# Mutating a nanobody against a TetR/AcrR family regulator

The target is a TetR/AcrR family transcriptional regulator C-terminal domain-containing protein from Lactobacillaceae.

Target sequence: MKDYRYPDDLDKEIAAFFEFSAEQGEAYDRITVSAGDSSYTGIRREMINEVMHKTWGQSPSFNLMSDWQKQVLFTFVESTGLDIYRAWVLSDKKEPLEQVIKQAQSLMTGGIK

Starting nanobody, numbered sequentially along the chain: QVKLQESGGGLVQPGGSLRLSCASSVPVSSLGITGWYRQAPGKQRELVAGILSKGLTLYADSVKGRFTISRDDAKNTVFLQMNSLTTEDTAVYYCNALSAERYRLPEYWGQGTQVTVSS

Here is the predicted structure of the unmutated complex.
């Protein structure tokens, strides 16, 4: 694999994703846990596109990457982060959000390197 | 048992505007997502716009900047303001709601209202 540098602020964008998601309320949460139901694919896609736009849209480091690298990073962070959020919702949010964010940051950035 | 009633469809010239209304038999603030889909002849039904209970709005790329979804909780009504209409917007528009329940998102549909854009 070629040696490409990923954004230094990846941890901040991961945290922003979880924080923004947790602010959206019960309807957002119910759609995230219904992700395997094809009836909600369009709504879920538009929700996630909006979240990614609000959290990643102005990162200068991200915007300097090649189109393919951007696509790979978005796919990895978006899908993995959303699945972790879903798991938290399904657990009735037993763990504090701060701890969920720290674990997600550790696993997602450690896996990219 | 949620009933949705659309109104405001009709014939309009290109460049014109229309405002669709969707009256709900229950408070719209109690519905998880309320919104609009449309279906043109020979095409699949597609999402146009949605509004979540906390106010997050969603738009299909084809309508961003031209359409605005809003909600009036006192009237139990969701609106779709459609500006700068083109013939590509001709379709039957359906109000849709997803109610947040414990293990489910029950879905409700209106009967639809025709929007026709032609000169």
């Amino acid at each position: 694999m070629k040696d490409y540098r990923y954004p230094d602020d990846l941890d901040k964008e991961i945290a922003a994703f979880f924080e923004f998601s947790a602010e959206q309320g019960e309807a957002y949460d119910r759609i995230t846990v219904s992700a395997g139901d094809s009836s909600y694919t369009g709504i879920r896609r538009e929700m996630i596109n909006e979240v990614m736009h609000k959290t990643w849209g102005q990162s200068p480091s991200f915007n300097l990457m090649s189109d393919w690298q951007k696509q790979v990073l978005f796919t990895f962070v978006e899908s993995t982060g959303l699945d972790i959020y879903r798991a938290w919702v399904l657990s009735d949010k037993k763990e504090p959000l701060e701890q969920v964010i720290k674990q997600a940051q550790s696993l997602m950035t450690g896996g990219i390197k | 048992q949620v009933k949705l009633q659309e109104s405001g469809g009709g014939l309009v010239q290109p460049g014109g505007s229309l405002r669709l209304s969707c009256a709900s038999s229950v408070p719209v603030s109690s519905l998880g997502i309320t919104g609009w889909y449309r279906q043109a002849p020979g095409k699949q039904r597609e999402l146009v716009a949605g509004i979540l209970s906390k106010g997050l709005t969603l738009y299909a790329d084809s309508v961003k900047g031209r359409f605005t979804i809003s909600r009036d909780d006192a009237k139990n009504t969701v609106f779709l303001q459609m500006n700068s209409l083109t013939t590509e917007d001709t379709a039957v528009y359906y109000c849709n709601a997803l109610s947040a329940e414990r293990y489910r998102l029950p879905e409700y549909w209106g009967q639809g209202t025709q929007v026709t854009v032609s000169s």

All structures and binding outcomes here are computed predictions, not measurements.

## A100I

Q: Is A100I predicted to improve on the template, the best design so far and initially the starting nanobody?

A: No, it is a step backward. Ala100 in CDR3 rests against target Glu26, while the mutant cannot be placed reliably. Isoleucine adds branched bulk, but no contacts are available to explain why this template fares worse with it.

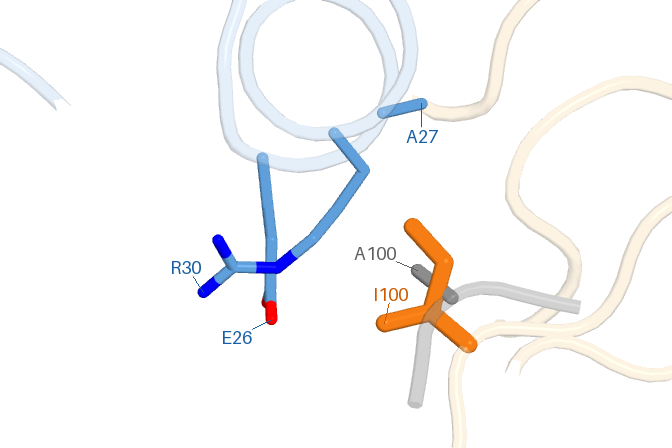
A100I on the template's pose near target Glu26, Ala27 and Arg30, with the old side chain gray, the new orange and target residues blue. In every panel, a dashed line is a polar contact in that particular model; the text goes by what most predictions agree on, which may be fewer bonds.

## K54S, A100I and Y103V

Q: Is the K54S, A100I, Y103V mutant expected to keep, gain or lose binding?

A: It is likely to lose binding. Lys54 in CDR2 meets target Gln24, Ala100 meets target Glu26, and Tyr103 in CDR3 has no stable partner. The mutant's placement is uncertain, and A100I is already unfavorable alone, so the others' share is unknown.

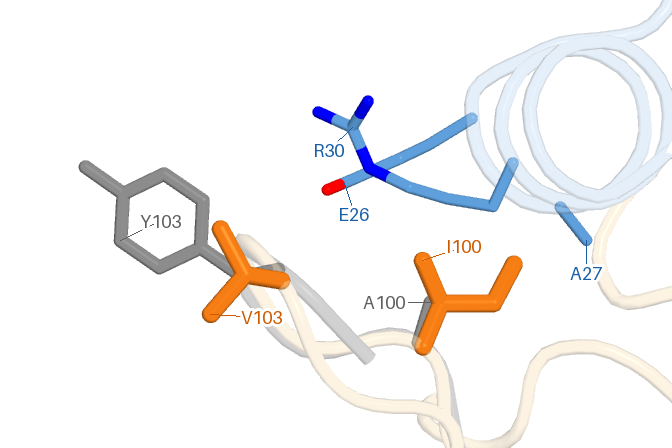
A100I and Y103V on the template's pose near target Glu26, Ala27 and Arg30.

## G32L and L58R

Q: True or false: G32L with L58R boosts predicted affinity.

A: False; it goes down. Gly32 in CDR1 grazes target Ala27, and Leu58 in CDR2 lies against target Glu46 and Met47. Arginine might seem suited to the glutamate, but no dependable pose emerges. Lost hydrophobic contact at 58 or crowding at 32 could be responsible.

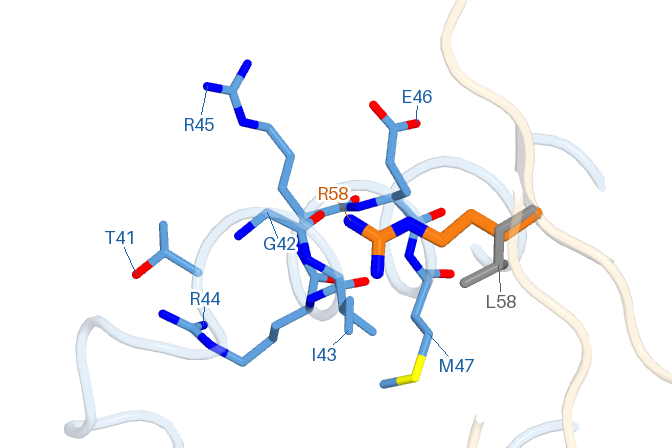
L58R on the template's pose near target Ile43, Glu46 and Met47.

## I33L, K54Y and L105I

Q: Should the I33L, K54Y, L105I mutant be predicted to bind worse than the template?

A: Yes, worse. Ile33 in CDR1 contacts target Ile31, and Lys54 contacts target Gln24. Leu105 in CDR3 sits against target Arg30 and Tyr40, with a backbone hydrogen bond to the latter. Even leucine and isoleucine differ in shape, but the mutant's unresolved pose leaves the cause open.

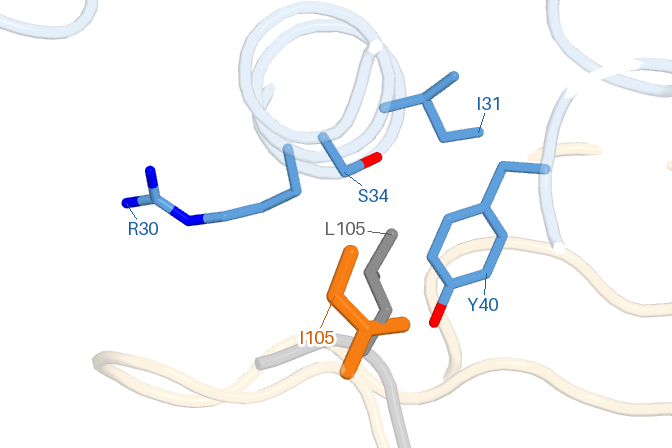
L105I on the template's pose near target Arg30, Ile31 and Tyr40.

## E101P

Q: Would swapping the template for E101P improve predicted binding?

A: No, it is a setback. Glu101 in CDR3 only brushes target Arg30, yet the mutant has no trustworthy placement. Proline restricts the backbone and removes its amide hydrogen, which may disturb the loop.

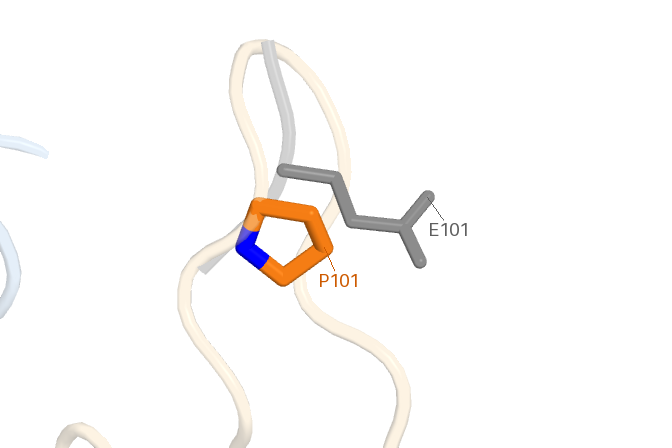
E101P, with no target residue close enough to be drawn.

## K54S

Q: What affinity change is expected for K54S alone?

A: A decrease. Lys54 lies against target Gln24, and with serine the complex is no longer modelled reliably. Lysine's long chain may provide a contact surface that short serine cannot match.

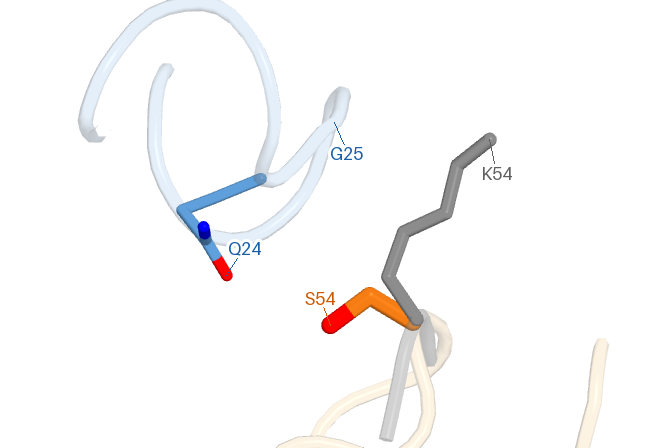
K54S on the template's pose near target Gln24 and Gly25.

## L98V and E107M

Q: Is L98V with E107M predicted to improve on the template?

A: Yes, it is an improvement and becomes the template. In CDR3, Val98 retains leucine's contact with target Tyr40. Glu107 has no stable partner, whereas Met107 joins in against Tyr40. A flexible, nonpolar side chain plausibly suits that aromatic ring, though neither mutation is tested alone.

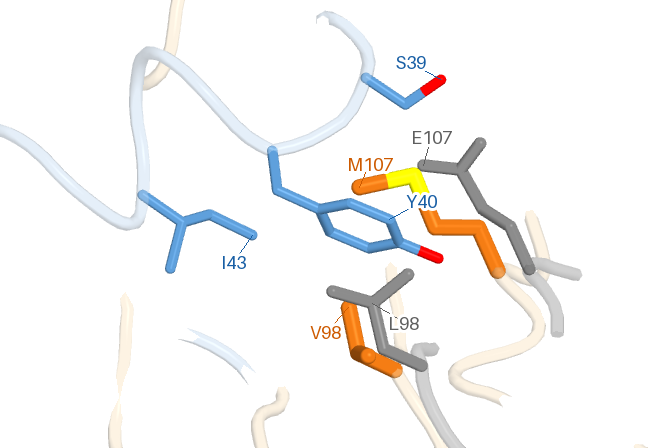
L98V and E107M near target Ser39, Tyr40 and Ile43.

## I33F, A100I and R104E

Q: Is the I33F, A100I, R104E mutant expected to keep, gain or lose binding?

A: It is likely to gain binding, and is carried forward as the template. Phe33 contacts target Ile43 instead of Ile31. Ala100 here touches only target Ala27, whereas Ile100 spans Glu26, Ala27 and Arg30. In CDR3, Arg104 has no steady partner, while Glu104 grazes target Arg30 with a complementary charge. A100I is unfavorable in the starting design, so its value seems to depend on its surroundings.

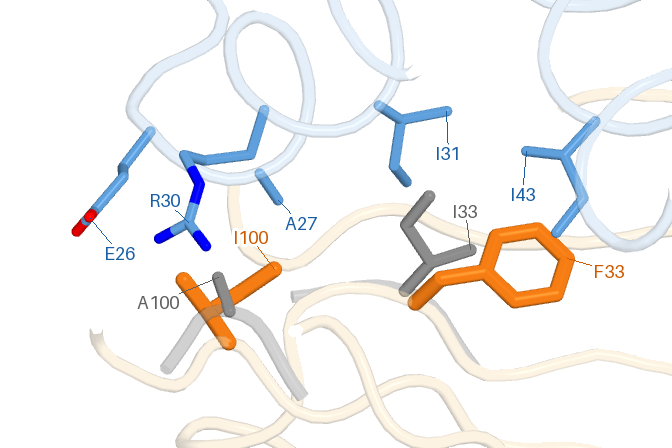
A100I and I33F near target Glu26, Ala27, Arg30, Ile31 and Ile43.

## L52W

Q: True or false: L52W boosts predicted affinity.

A: False; it drops sharply. Leu52 in CDR2 fits against target Tyr28 and Met47, and tryptophan adds Ala27, Ile31 and Ile43. Binder Lys64 gains a salt bridge to target Glu50, and Glu104 a backbone hydrogen bond to target Arg30. However, Lys54 loses target Gln24 and Leu105 loses target Ile31, suggesting that the large ring shifts the binder out of its fit.

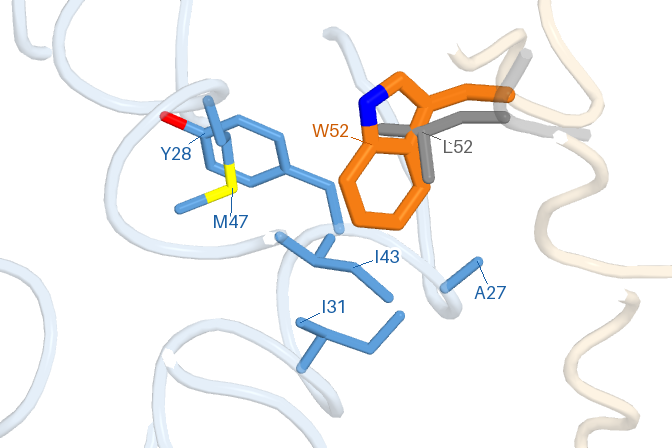
L52W among target Ala27, Tyr28, Ile31, Ile43 and Met47.

## G32A, F33L and K54S

Q: Should the G32A, F33L, K54S mutant be predicted to bind worse than the template?

A: Yes, far worse. Ala32 meets target Ala27 more fully, and Leu33 keeps target Ile43. Ser54 hydrogen-bonds to target Gln24 but gives up lysine's contact with Gly25. Although Glu104 gains a backbone hydrogen bond to target Arg30, Ile100 loses that residue and binder Leu56 loses target Gln24. The new bonds apparently do not make up for looser packing.

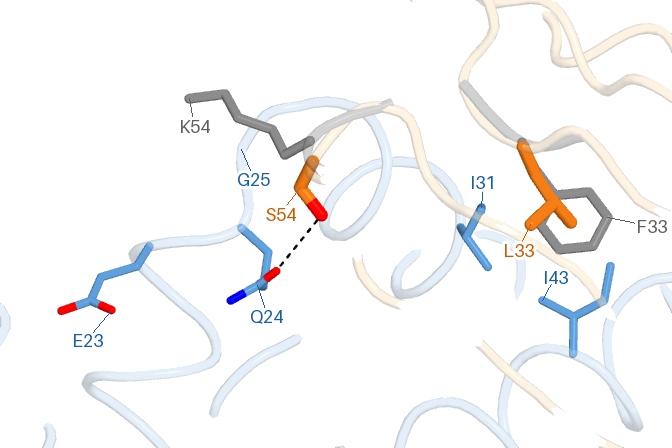
K54S and F33L near target Gln24, Gly25, Ile31 and Ile43.

## L52N and L105I

Q: Would swapping the template for the L52N, L105I mutant improve predicted binding?

A: No, it is a major setback, with no reliable pose. Polar asparagine replaces the leucine against target Tyr28 and Met47. Isoleucine brings branching closer to the backbone where Leu105 meets target Arg30, Ile31 and Tyr40. Either could spoil the fit.

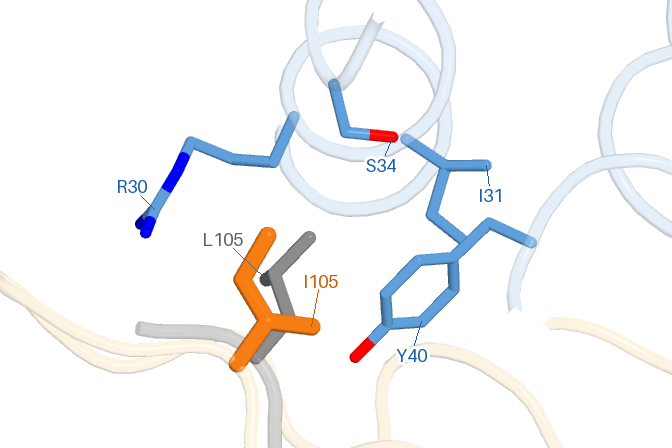
L105I on the template's pose near target Arg30, Ile31 and Tyr40.

## K54L, L56Q and E101Y

Q: What affinity change is expected for K54L, L56Q and E101Y together?

A: A large decrease. Leu54 still meets target Gln24 and Gly25. In CDR2, Gln56 retains target Phe20 and Gln24 but loses Glu50. Tyr101 forfeits Glu101's backbone hydrogen bond to target Arg30, though binder Arg102 and Glu104 form such bonds instead. A polar group beside Phe20 or the lost acid near Arg30 may contribute.

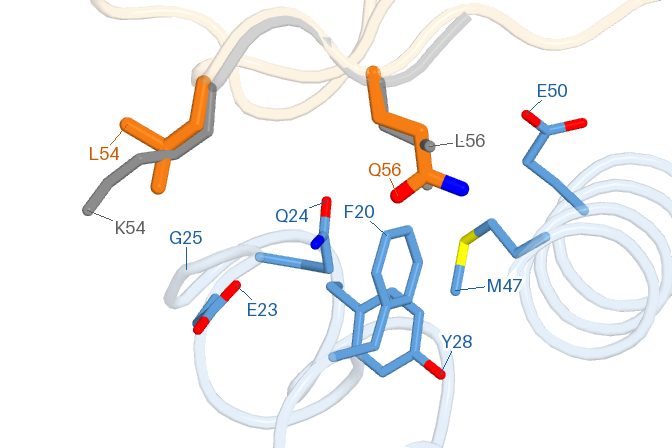
L56Q and K54L near target Phe20, Gln24, Gly25 and Glu50.

## L52Y and Y103W

Q: Is L52Y with Y103W predicted to improve on the template?

A: No, it is a step backward. Tyr52 keeps target Tyr28 and adds Ala27 and Ile31, but loses Met47. Trp103 lacks tyrosine's light touch on target Arg30, while Glu104 gains a backbone hydrogen bond there. Leu56 trades target Glu50 for Tyr28, hinting again that a ring at 52 displaces its neighbors.

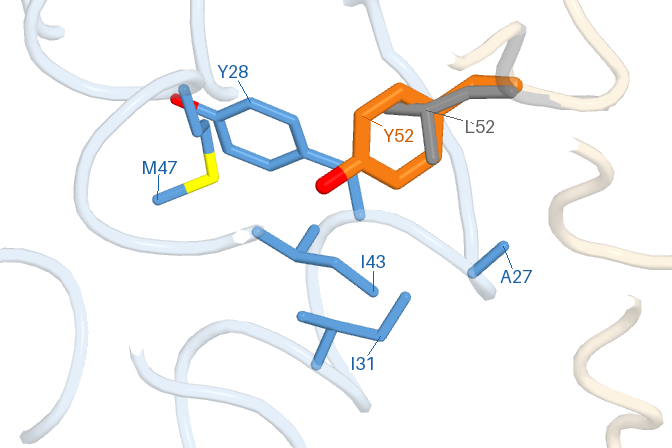
L52Y near target Ala27, Tyr28, Ile31 and Met47.

## K54Y, L58S and M107T

Q: Is the K54Y, L58S, M107T mutant expected to keep, gain or lose binding?

A: It is likely to lose heavily, and its placement is uncertain. In the template, Lys54 meets target Gln24 and Gly25, Leu58 meets Glu46 and Met47, and Met107 meets Ser39 and Tyr40. Serine and threonine probably offer too little nonpolar surface, although tyrosine may also contribute.

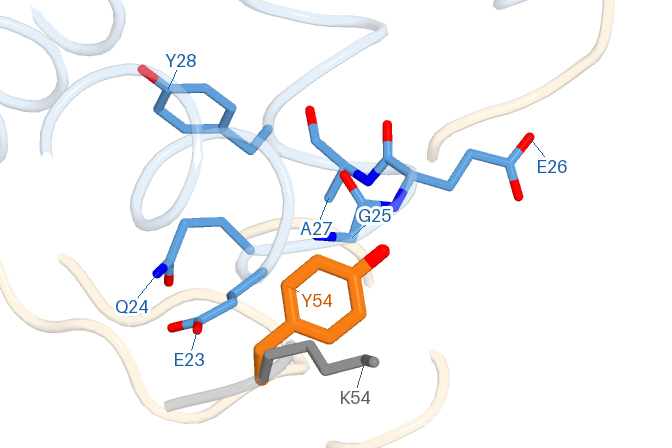
K54Y on the template's pose near target Gln24 and Gly25.

## P106Y

Q: True or false: P106Y boosts predicted affinity.

A: True; it goes up, and the mutant becomes the template. Like proline, Tyr106 in CDR3 only skims target Tyr40. Binder Tyr103 now settles against target Arg30, while the backbone hydrogen bonds from Glu101 to target Arg30 and Leu105 to target Tyr40 disappear. The benefit may be indirect, with the loop rearranging once proline is gone.

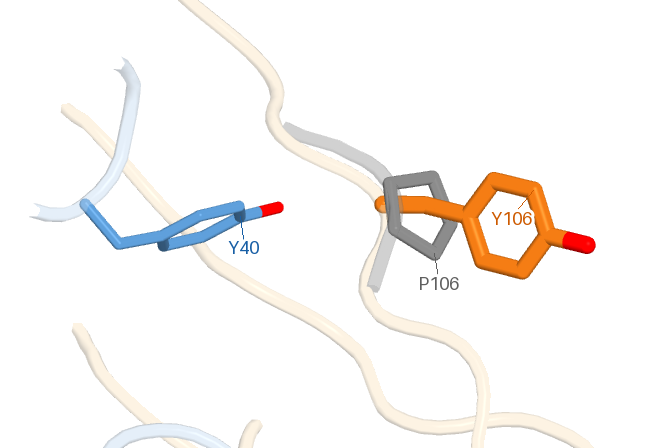
P106Y beside target Tyr40.

## F33L, L52N and Y103V

Q: Should the F33L, L52N, Y103V mutant be predicted to bind worse than the template?

A: Yes, much worse, and no dependable complex emerges. The mutations remove the rings of Phe33 from target Ile43 and Tyr103 from target Arg30, and put a polar group where Leu52 meets target Tyr28 and Met47. Their separate costs are unknown.

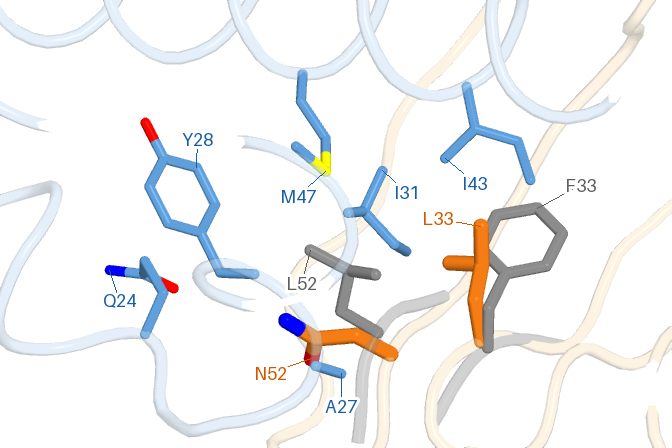
L52N and F33L on the template's pose near target Tyr28, Ile43 and Met47.

## L56R, I100V and L105V

Q: Would swapping the template for the L56R, I100V, L105V mutant improve predicted binding?

A: No, it is a severe setback, with an unresolved pose. Arginine brings charge where Leu56 meets target Phe20, Gln24 and Glu50. The valines shorten two side chains that contact target Arg30, possibly leaving gaps.

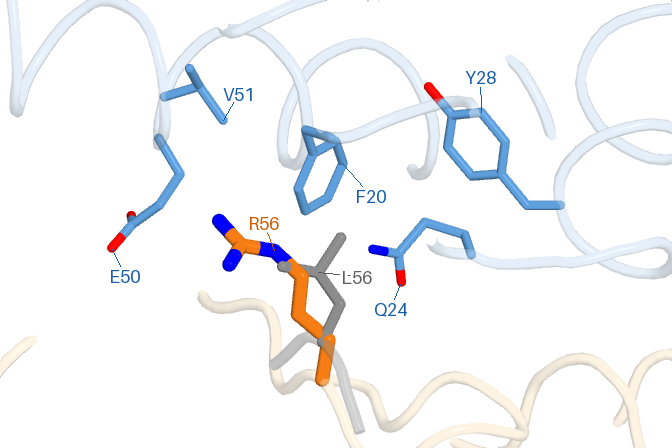
L56R on the template's pose near target Phe20, Gln24 and Glu50.

## What the target wants

The best design carries I33F, L98V, A100I, R104E, P106Y and E107M. It is predicted to bind far better than the starting nanobody, with a confidently modelled interface.

Final sequence: QVKLQESGGGLVQPGGSLRLSCASSVPVSSLGFTGWYRQAPGKQRELVAGILSKGLTLYADSVKGRFTISRDDAKNTVFLQMNSLTTEDTAVYYCNAVSIERYELYMYWGQGTQVTVSS

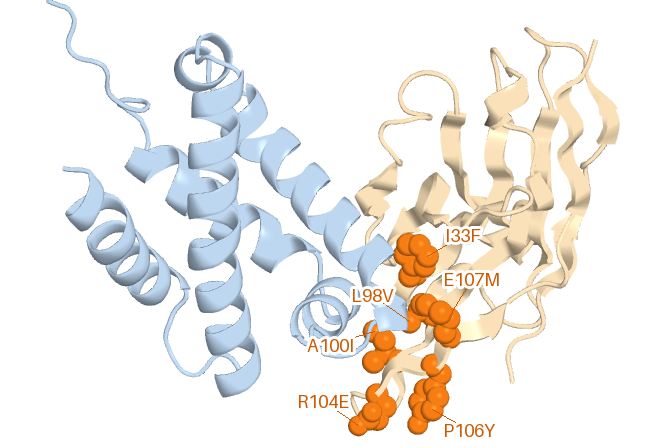
The final complex, with the target pale blue, the binder pale orange and mutated side chains as orange spheres.

The predictions favor well-fitted, mostly nonpolar side chains against the target's helices. In CDR2, that means Leu52 against target Tyr28 and Met47, Leu56 against Phe20, and Leu58 against Glu46 and Met47, with long Lys54 along Gln24 and Gly25. Phe33 and framework Leu47 cover target Ile43.

In CDR3, the favored arrangement puts Val98, Leu105 and Met107 around target Tyr40, and Ile100, Tyr103 and Leu105 against target Arg30. Tyrosine is preferred to proline at 106. Several of these preferences rest on combined mutations, and Ile100 appears to depend on context.

The predictions argue against tryptophan at 52, serine at 54 and proline at 101 and, less directly, against polar or shortened replacements for the interface leucines at 52, 56, 58 and 105. Extra contacts or hydrogen bonds do not by themselves mean better predicted binding.